# Designing a nanobody against aryl-sulfate sulfotransferase

The target was aryl-sulfate sulfotransferase from Acetobacteraceae, possibly a single domain of it: MRHLVKRSFSLAGHRTSVALEPDFWTALEGMALRRNLPLARLVAEVDAARTETGMPLASSLRLLALADARKAAQGVAQSGETA

The starting nanobody, numbered sequentially rather than by an antibody scheme, was: EVQLVESGGGLVQPGGSLRLSCAASGFTFSDYAMSWVRQAPGKGLEWVATIDPDGIEIDYVDSVKGRFTISRDNAKKSLYLQMNSLRAEDTAVYYCARHDDDSPGYIYRGQGTLVTVSS

A model of the two together, with the target as the first chain:
Amino acid sequence: MRHLVKRSFSLAGHRTSVALEPDFWTALEGMALRRNLPLARLVAEVDAARTETGMPLASSLRLLALADARKAAQGVAQSGETA
Amino acid sequence: EVQLVESGGGLVQPGGSLRLSCAASGFTFSDYAMSWVRQAPGKGLEWVATIDPDGIEIDYVDSVKGRFTISRDNAKKSLYLQMNSLRAEDTAVYYCARHDDDSPGYIYRGQGTLVTVSS
């Protein structure tokens, strides 16, 4: 059974809704915290960068979360990043 | 270096089928989500489908759902696109694509393979 959580963001003056499973939102929130950014800012950056292919925002965010999880599984996640 | 080589394109009538293949090298293929993107004559790139590293999560653009099937064989480092019920609007150069880890909107792609759907 698929469980999706919808969140809304103001992107380029338009409200956009994104539905992802909770584990993806948890990963994205963790990434935003490590980068010292609000979640909405991280989402806006991904939205801006997906122009080349037009891949859906939700799919782009899912790929980002998966890459982060893969890096963590391959080693201890870096904490205290200052740069 | 990342290398992606697409094949299997050709001329096909509407309603026909084609199977595209992509051979990957220069990276650990099984670690990466992969996509097909296409470019119709005179147009920009259009995302078609994405498959997760383990092949479990799959997503398609609405216009191809039910007609196209993306698949992968991690042992052979290969990506596939089975295209059924082809339409004239599917005419495009099809590219195999790997996403950048830090900015998935950026892709690595091959030279592409041309699919022409015409009576």

All structures and outcomes described here came from computational prediction, and none was measured.

## CDR3 and the target helices

The first candidate changed H to R at position 99, in the binder's CDR3 loop, where histidine lay against target M55 and L63. Computed binding went down sharply, and the mutation was dropped. No reliable bound structure emerged, so the cause was uncertain, but a long, charged side chain probably suited these hydrophobic neighbors poorly.

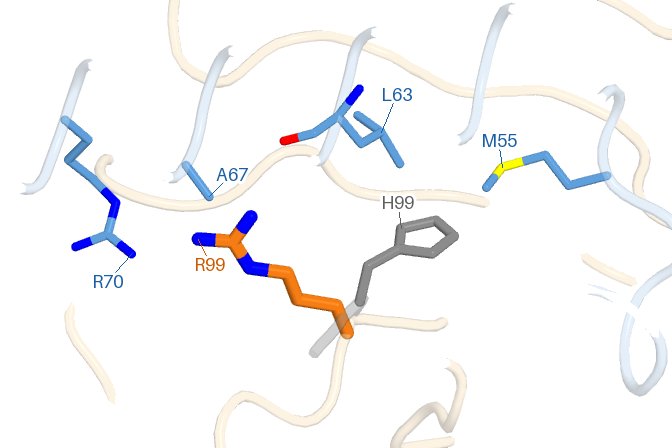
H (gray) to R (orange) at position 99, overlaid on the parent pose, with target M55, L63, A67 and R70 in blue. Only one of the repeated predictions is pictured each time, with dashes for its possible hydrogen bonds; the description keeps to bonds found in a majority of the models.

Binder D101 touched target A67 and K71 and formed a salt bridge with target R70. Changing D to N at position 101 was predicted to be beneficial, and this candidate became the parent sequence. N101 kept only the A67 contact. However, target R70 gained a hydrogen bond to the backbone of binder S30 and a salt bridge in place of packing with binder D31, while binder D52 met target L66. Removing the charge may have freed R70 to engage CDR1 more fully.

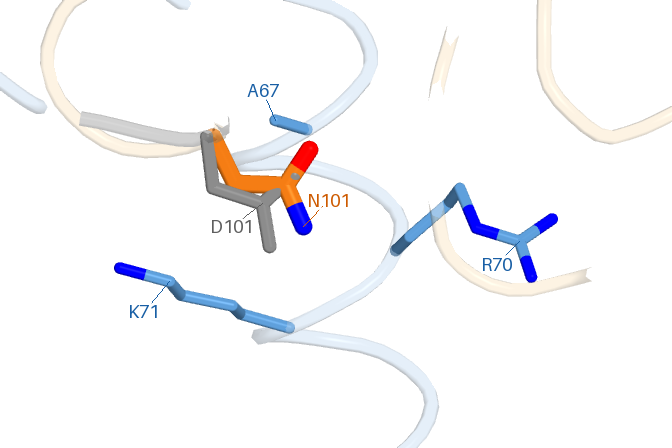
D to N at position 101, with target A67, R70 and K71.

The next mutation, Y to L at position 106, replaced a ring that rested on target A49. It was predicted to be neutral, and the parent sequence was kept. Leucine reached A49 too, suggesting that this contact did not require an aromatic side chain.

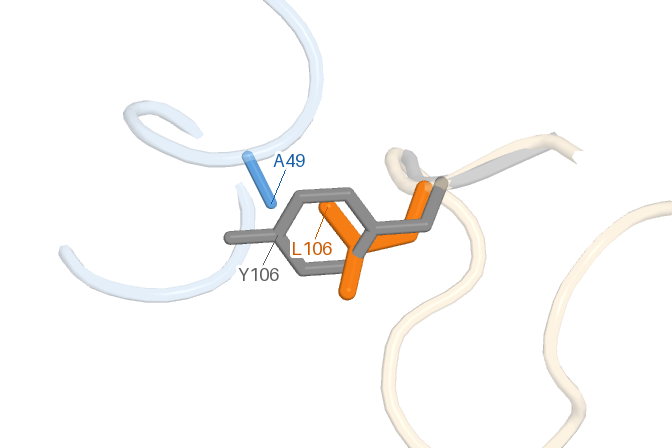
Y to L at position 106, with target A49.

## CDR2 beside target L66

In CDR2, E to L at position 57 replaced a glutamate that leaned on target L66. Computed binding went up, and L57 joined N101 in the parent sequence. Leucine retained the L66 contact and added one with target R62. A nonpolar side chain probably matched L66 and the hydrocarbon stem of the arginine better than a carboxylate did.

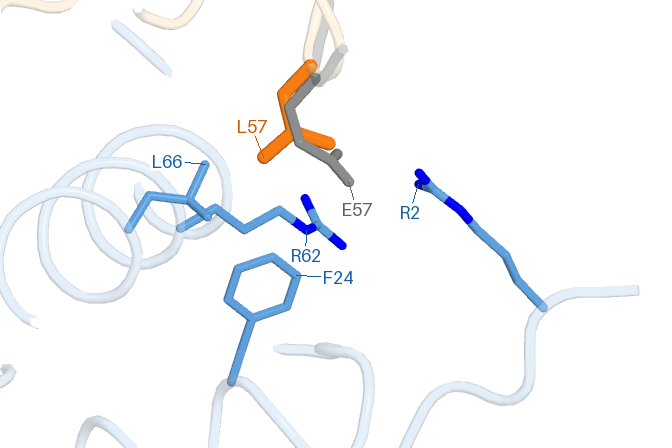
E to L at position 57, with target R2, F24, R62 and L66.

## The surface around target M55 and L63

Another candidate changed H to F at position 99, exchanging the ring that met target M55 and L63. The mutation was predicted to be strongly deleterious and was not kept. Phenylalanine touched both residues, but its neighbors shifted. Binder T50 gained target M55, binder P104 traded target L63 for V46, and binder L57 and Y106 lost target L66 and A49, respectively. The larger, nonpolar ring seemed to fit only at the expense of the surrounding packing.

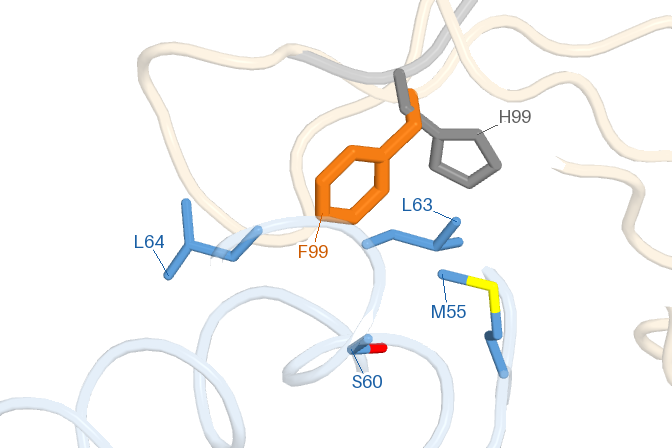
H to F at position 99, with target M55, S60, L63 and L64.

The mutation of H to R at position 99 then recurred in the parent carrying L57 and N101, where histidine still contacted target M55 and L63. Computed binding again fell steeply, so H99 stayed. The complex could not be modelled with confidence, and the two retained mutations had apparently done nothing to accommodate arginine.

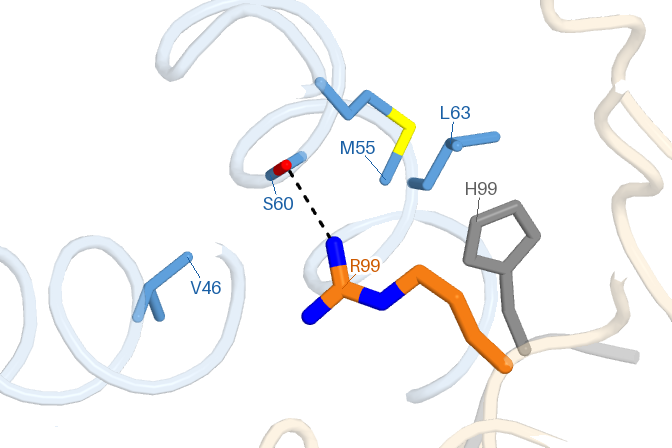
H to R at position 99, with target V46, M55, S60 and L63.

Target L63 also touched binder A33 in CDR1. A candidate with A to I at position 33 showed a large drop in computed binding and was set aside. Isoleucine still reached L63, but binder H99 no longer did. The branched side chain probably crowded a space that alanine had shared with the histidine.

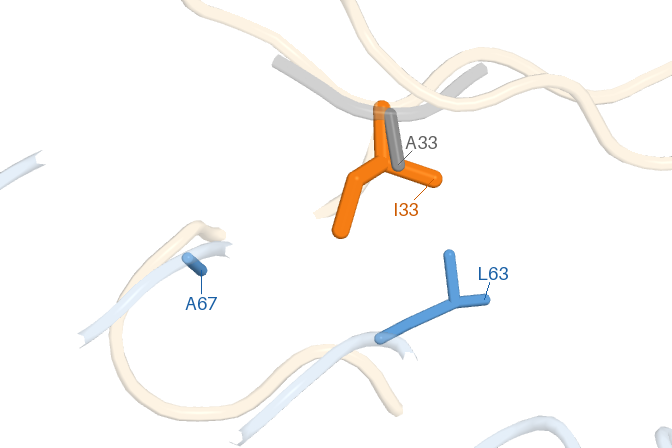
A to I at position 33, with target L63 and A67.

## CDR2 beside target R70

Changing D to E at position 54 lengthened a side chain that formed a salt bridge with target R70. This was predicted to be tolerated, without a gain, and the parent sequence kept D54. Glutamate made the same bridge, presumably because the flexible partners could absorb an extra methylene group.

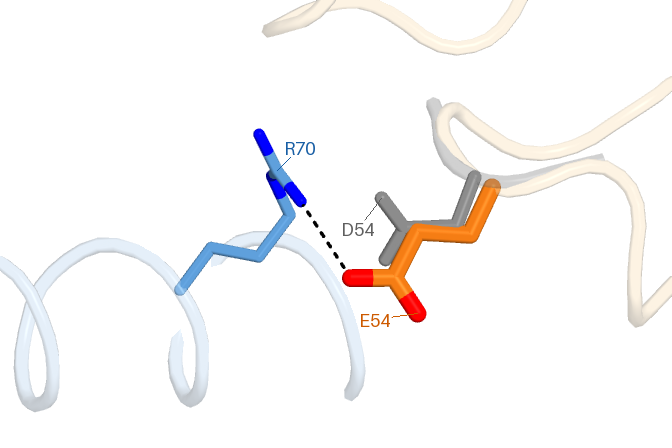
D to E at position 54, with target R70.

## CDR3 along target L63 to K71

Binder P104 sat against target L63 and L64. The mutation of P to W at position 104 was predicted to be highly damaging and was rejected. Tryptophan held L63 but lost L64. Although binder T50 gained target M55, binder V37, L45 and Y106 parted from target T53, E52 and A49, respectively. The bulky indole may have pushed this side of the interface apart.

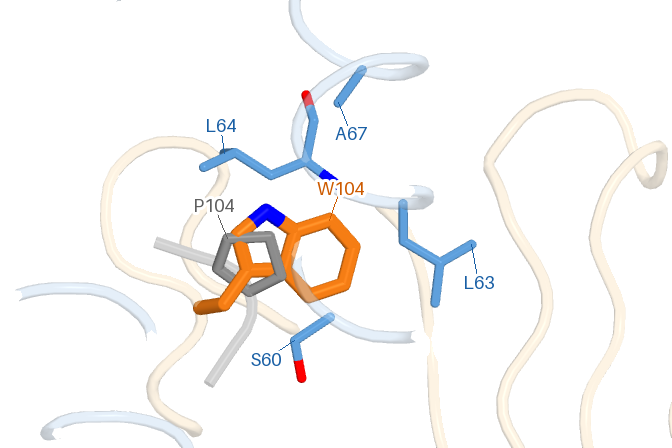
P to W at position 104, with target S60, L63, L64 and A67.

A smaller, polar replacement, P to N at position 104, altered the same contact with target L63 and L64. Computed binding went down, though less severely, and proline was retained. Asparagine instead lay against target S60 and hydrogen-bonded to its backbone. Binder V37 and L45 again lost target T53 and E52, and the backbone hydrogen bond between binder W47 and target T53 disappeared. Both replacements suggested that the compact, rigid proline helped keep the framework seated on the target.

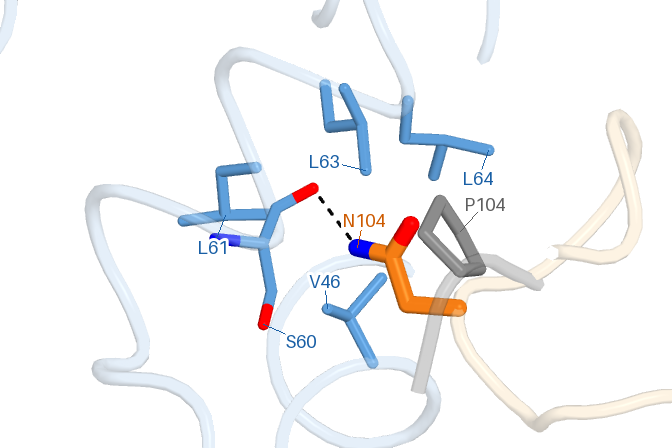
P to N at position 104, with target V46, S60, L61, L63 and L64.

Next came H to W at position 99, at the histidine adjoining target M55 and L63. This candidate lost much of its computed binding and was discarded. Tryptophan kept only M55, binder P104 moved from target L63 to V46, and binder Y106 lost target A49. Arginine, phenylalanine and tryptophan are all larger than histidine, so limited space was a plausible common cause, although the polarity of the imidazole may also have mattered.

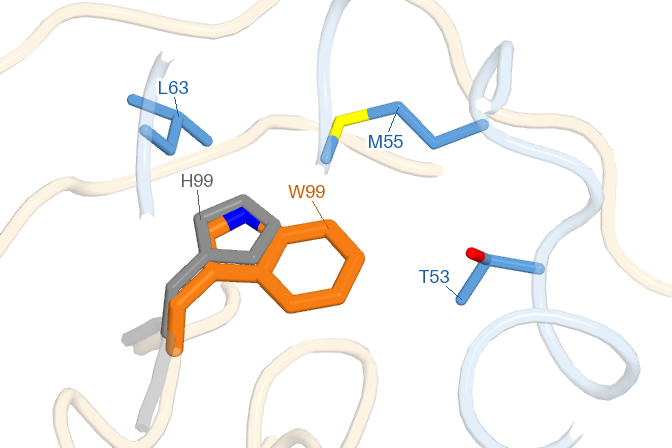
H to W at position 99, with target T53, M55 and L63.

With N to E at position 101, an acid replaced the amide that touched target A67. The change was predicted to be deleterious, and N101 remained. Glutamate left A67 and lay against target K71. Since asparagine outperformed both aspartate and glutamate, this position appeared to favor a neutral side chain despite the basic target residues nearby.

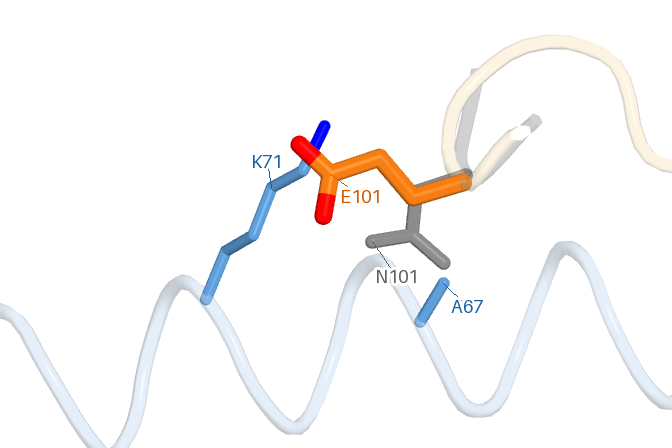
N to E at position 101, with target A67 and K71.

## CDR3 facing target R35 to T53

Binder I107 rested on target T53. Changing I to L at position 107 left computed binding essentially unchanged, and the parent sequence stood. Leucine only grazed T53, binder V37 lost its own contact with that residue, and binder T50 gained one with target M55. These small adjustments may have offset one another.

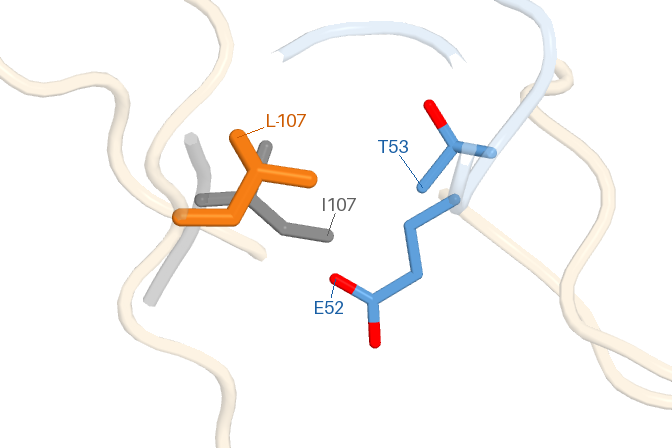
I to L at position 107, with target E52 and T53.

The mutation of D to S at position 102 removed an acid that, in this parent, made only glancing contact with target R35 and L64. It was predicted to be neutral and was not carried forward. Serine was similarly peripheral, which suggested that neither side chain contributed much.

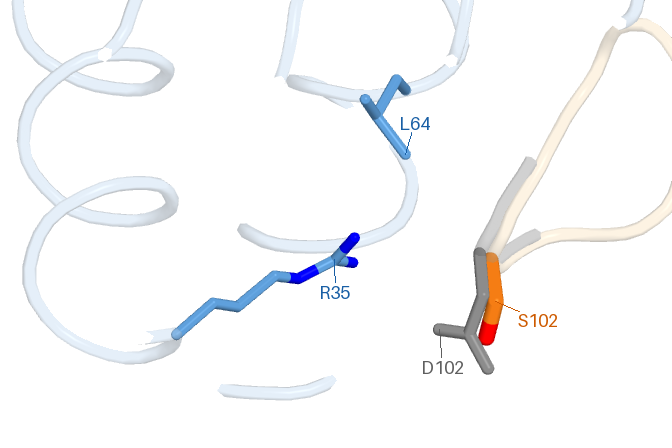
D to S at position 102, with target R35 and L64.

One residue along, S to N at position 103 replaced a serine that scarcely reached target A49. The mutation was predicted to be strongly advantageous and entered the parent sequence. Asparagine hydrogen-bonded to the backbone of target E45 and settled against target V46, while the backbone of binder D102 gained a hydrogen bond to target R35. The longer amide probably spanned a gap that serine could not, anchoring this stretch of the loop.

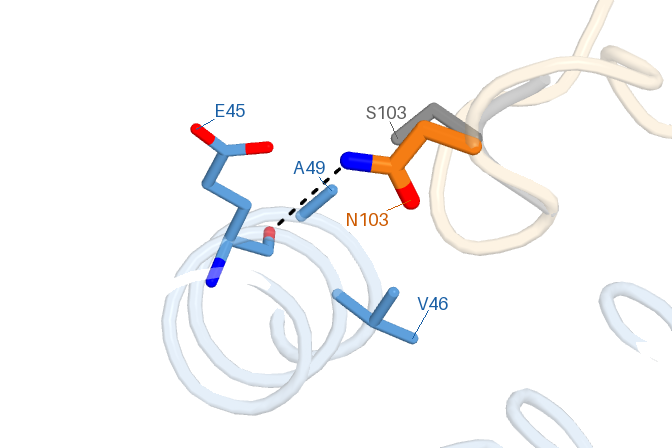
S to N at position 103, with target E45, V46 and A49.

## CDR2 along target S59 to L66

A candidate with L to Y at position 57 replaced the leucine lying on target R62 and L66. Computed binding held steady, so the parent sequence kept L57. Tyrosine touched target S59, R62, L63 and L66 and hydrogen-bonded to S59, and binder D31 gained a hydrogen bond to target Q74. The contacts alone did not explain why these additions brought no predicted benefit.

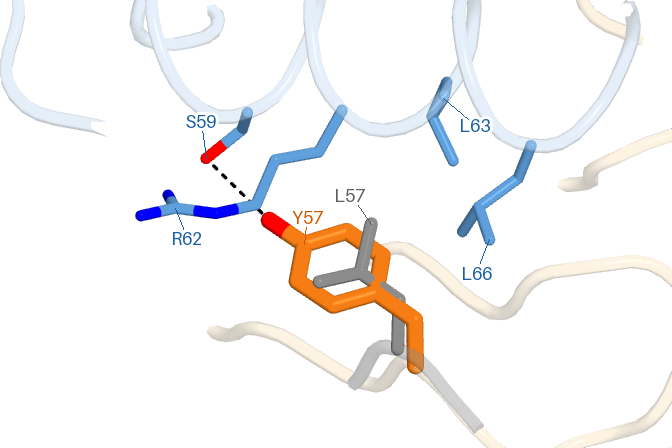
L to Y at position 57, with target S59, R62, L63 and L66.

## The whole interface

The best design combined E to L at position 57, D to N at position 101 and S to N at position 103. Its computed binding was far above that of the start, and its interface was modelled with confidence.

Its sequence was: EVQLVESGGGLVQPGGSLRLSCAASGFTFSDYAMSWVRQAPGKGLEWVATIDPDGILIDYVDSVKGRFTISRDNAKKSLYLQMNSLRAEDTAVYYCARHDNDNPGYIYRGQGTLVTVSS

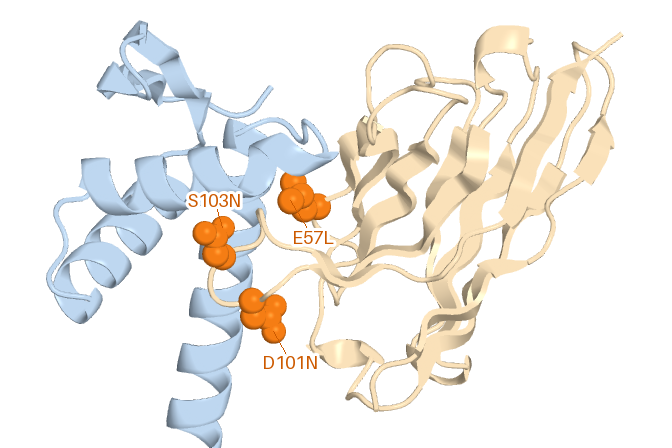
The final complex, with the target pale blue, the binder pale orange and the side chains that differ from the start as orange spheres.

The predictions favored a binder that covered the target's hydrophobic M55, L63 and L64 with compact side chains: alanine at position 33, histidine at 99 and proline at 104. Beside these, framework residues V37, L45 and W47 gathered around target T53, although they were never mutated. Computed binding also benefited from an uncharged, largely nonpolar residue at 57 against target R62 and L66, a neutral amide at 101, and an amide at 103 that reached the backbone of target E45. Target R70 paired with the acids at binder positions 31 and 54.

Binder positions 54, 102, 106 and 107 each tolerated the one replacement tried. The changes to avoid, according to the predictions, were larger side chains at 33 or 99, an acid at 101, and loss of the proline at 104.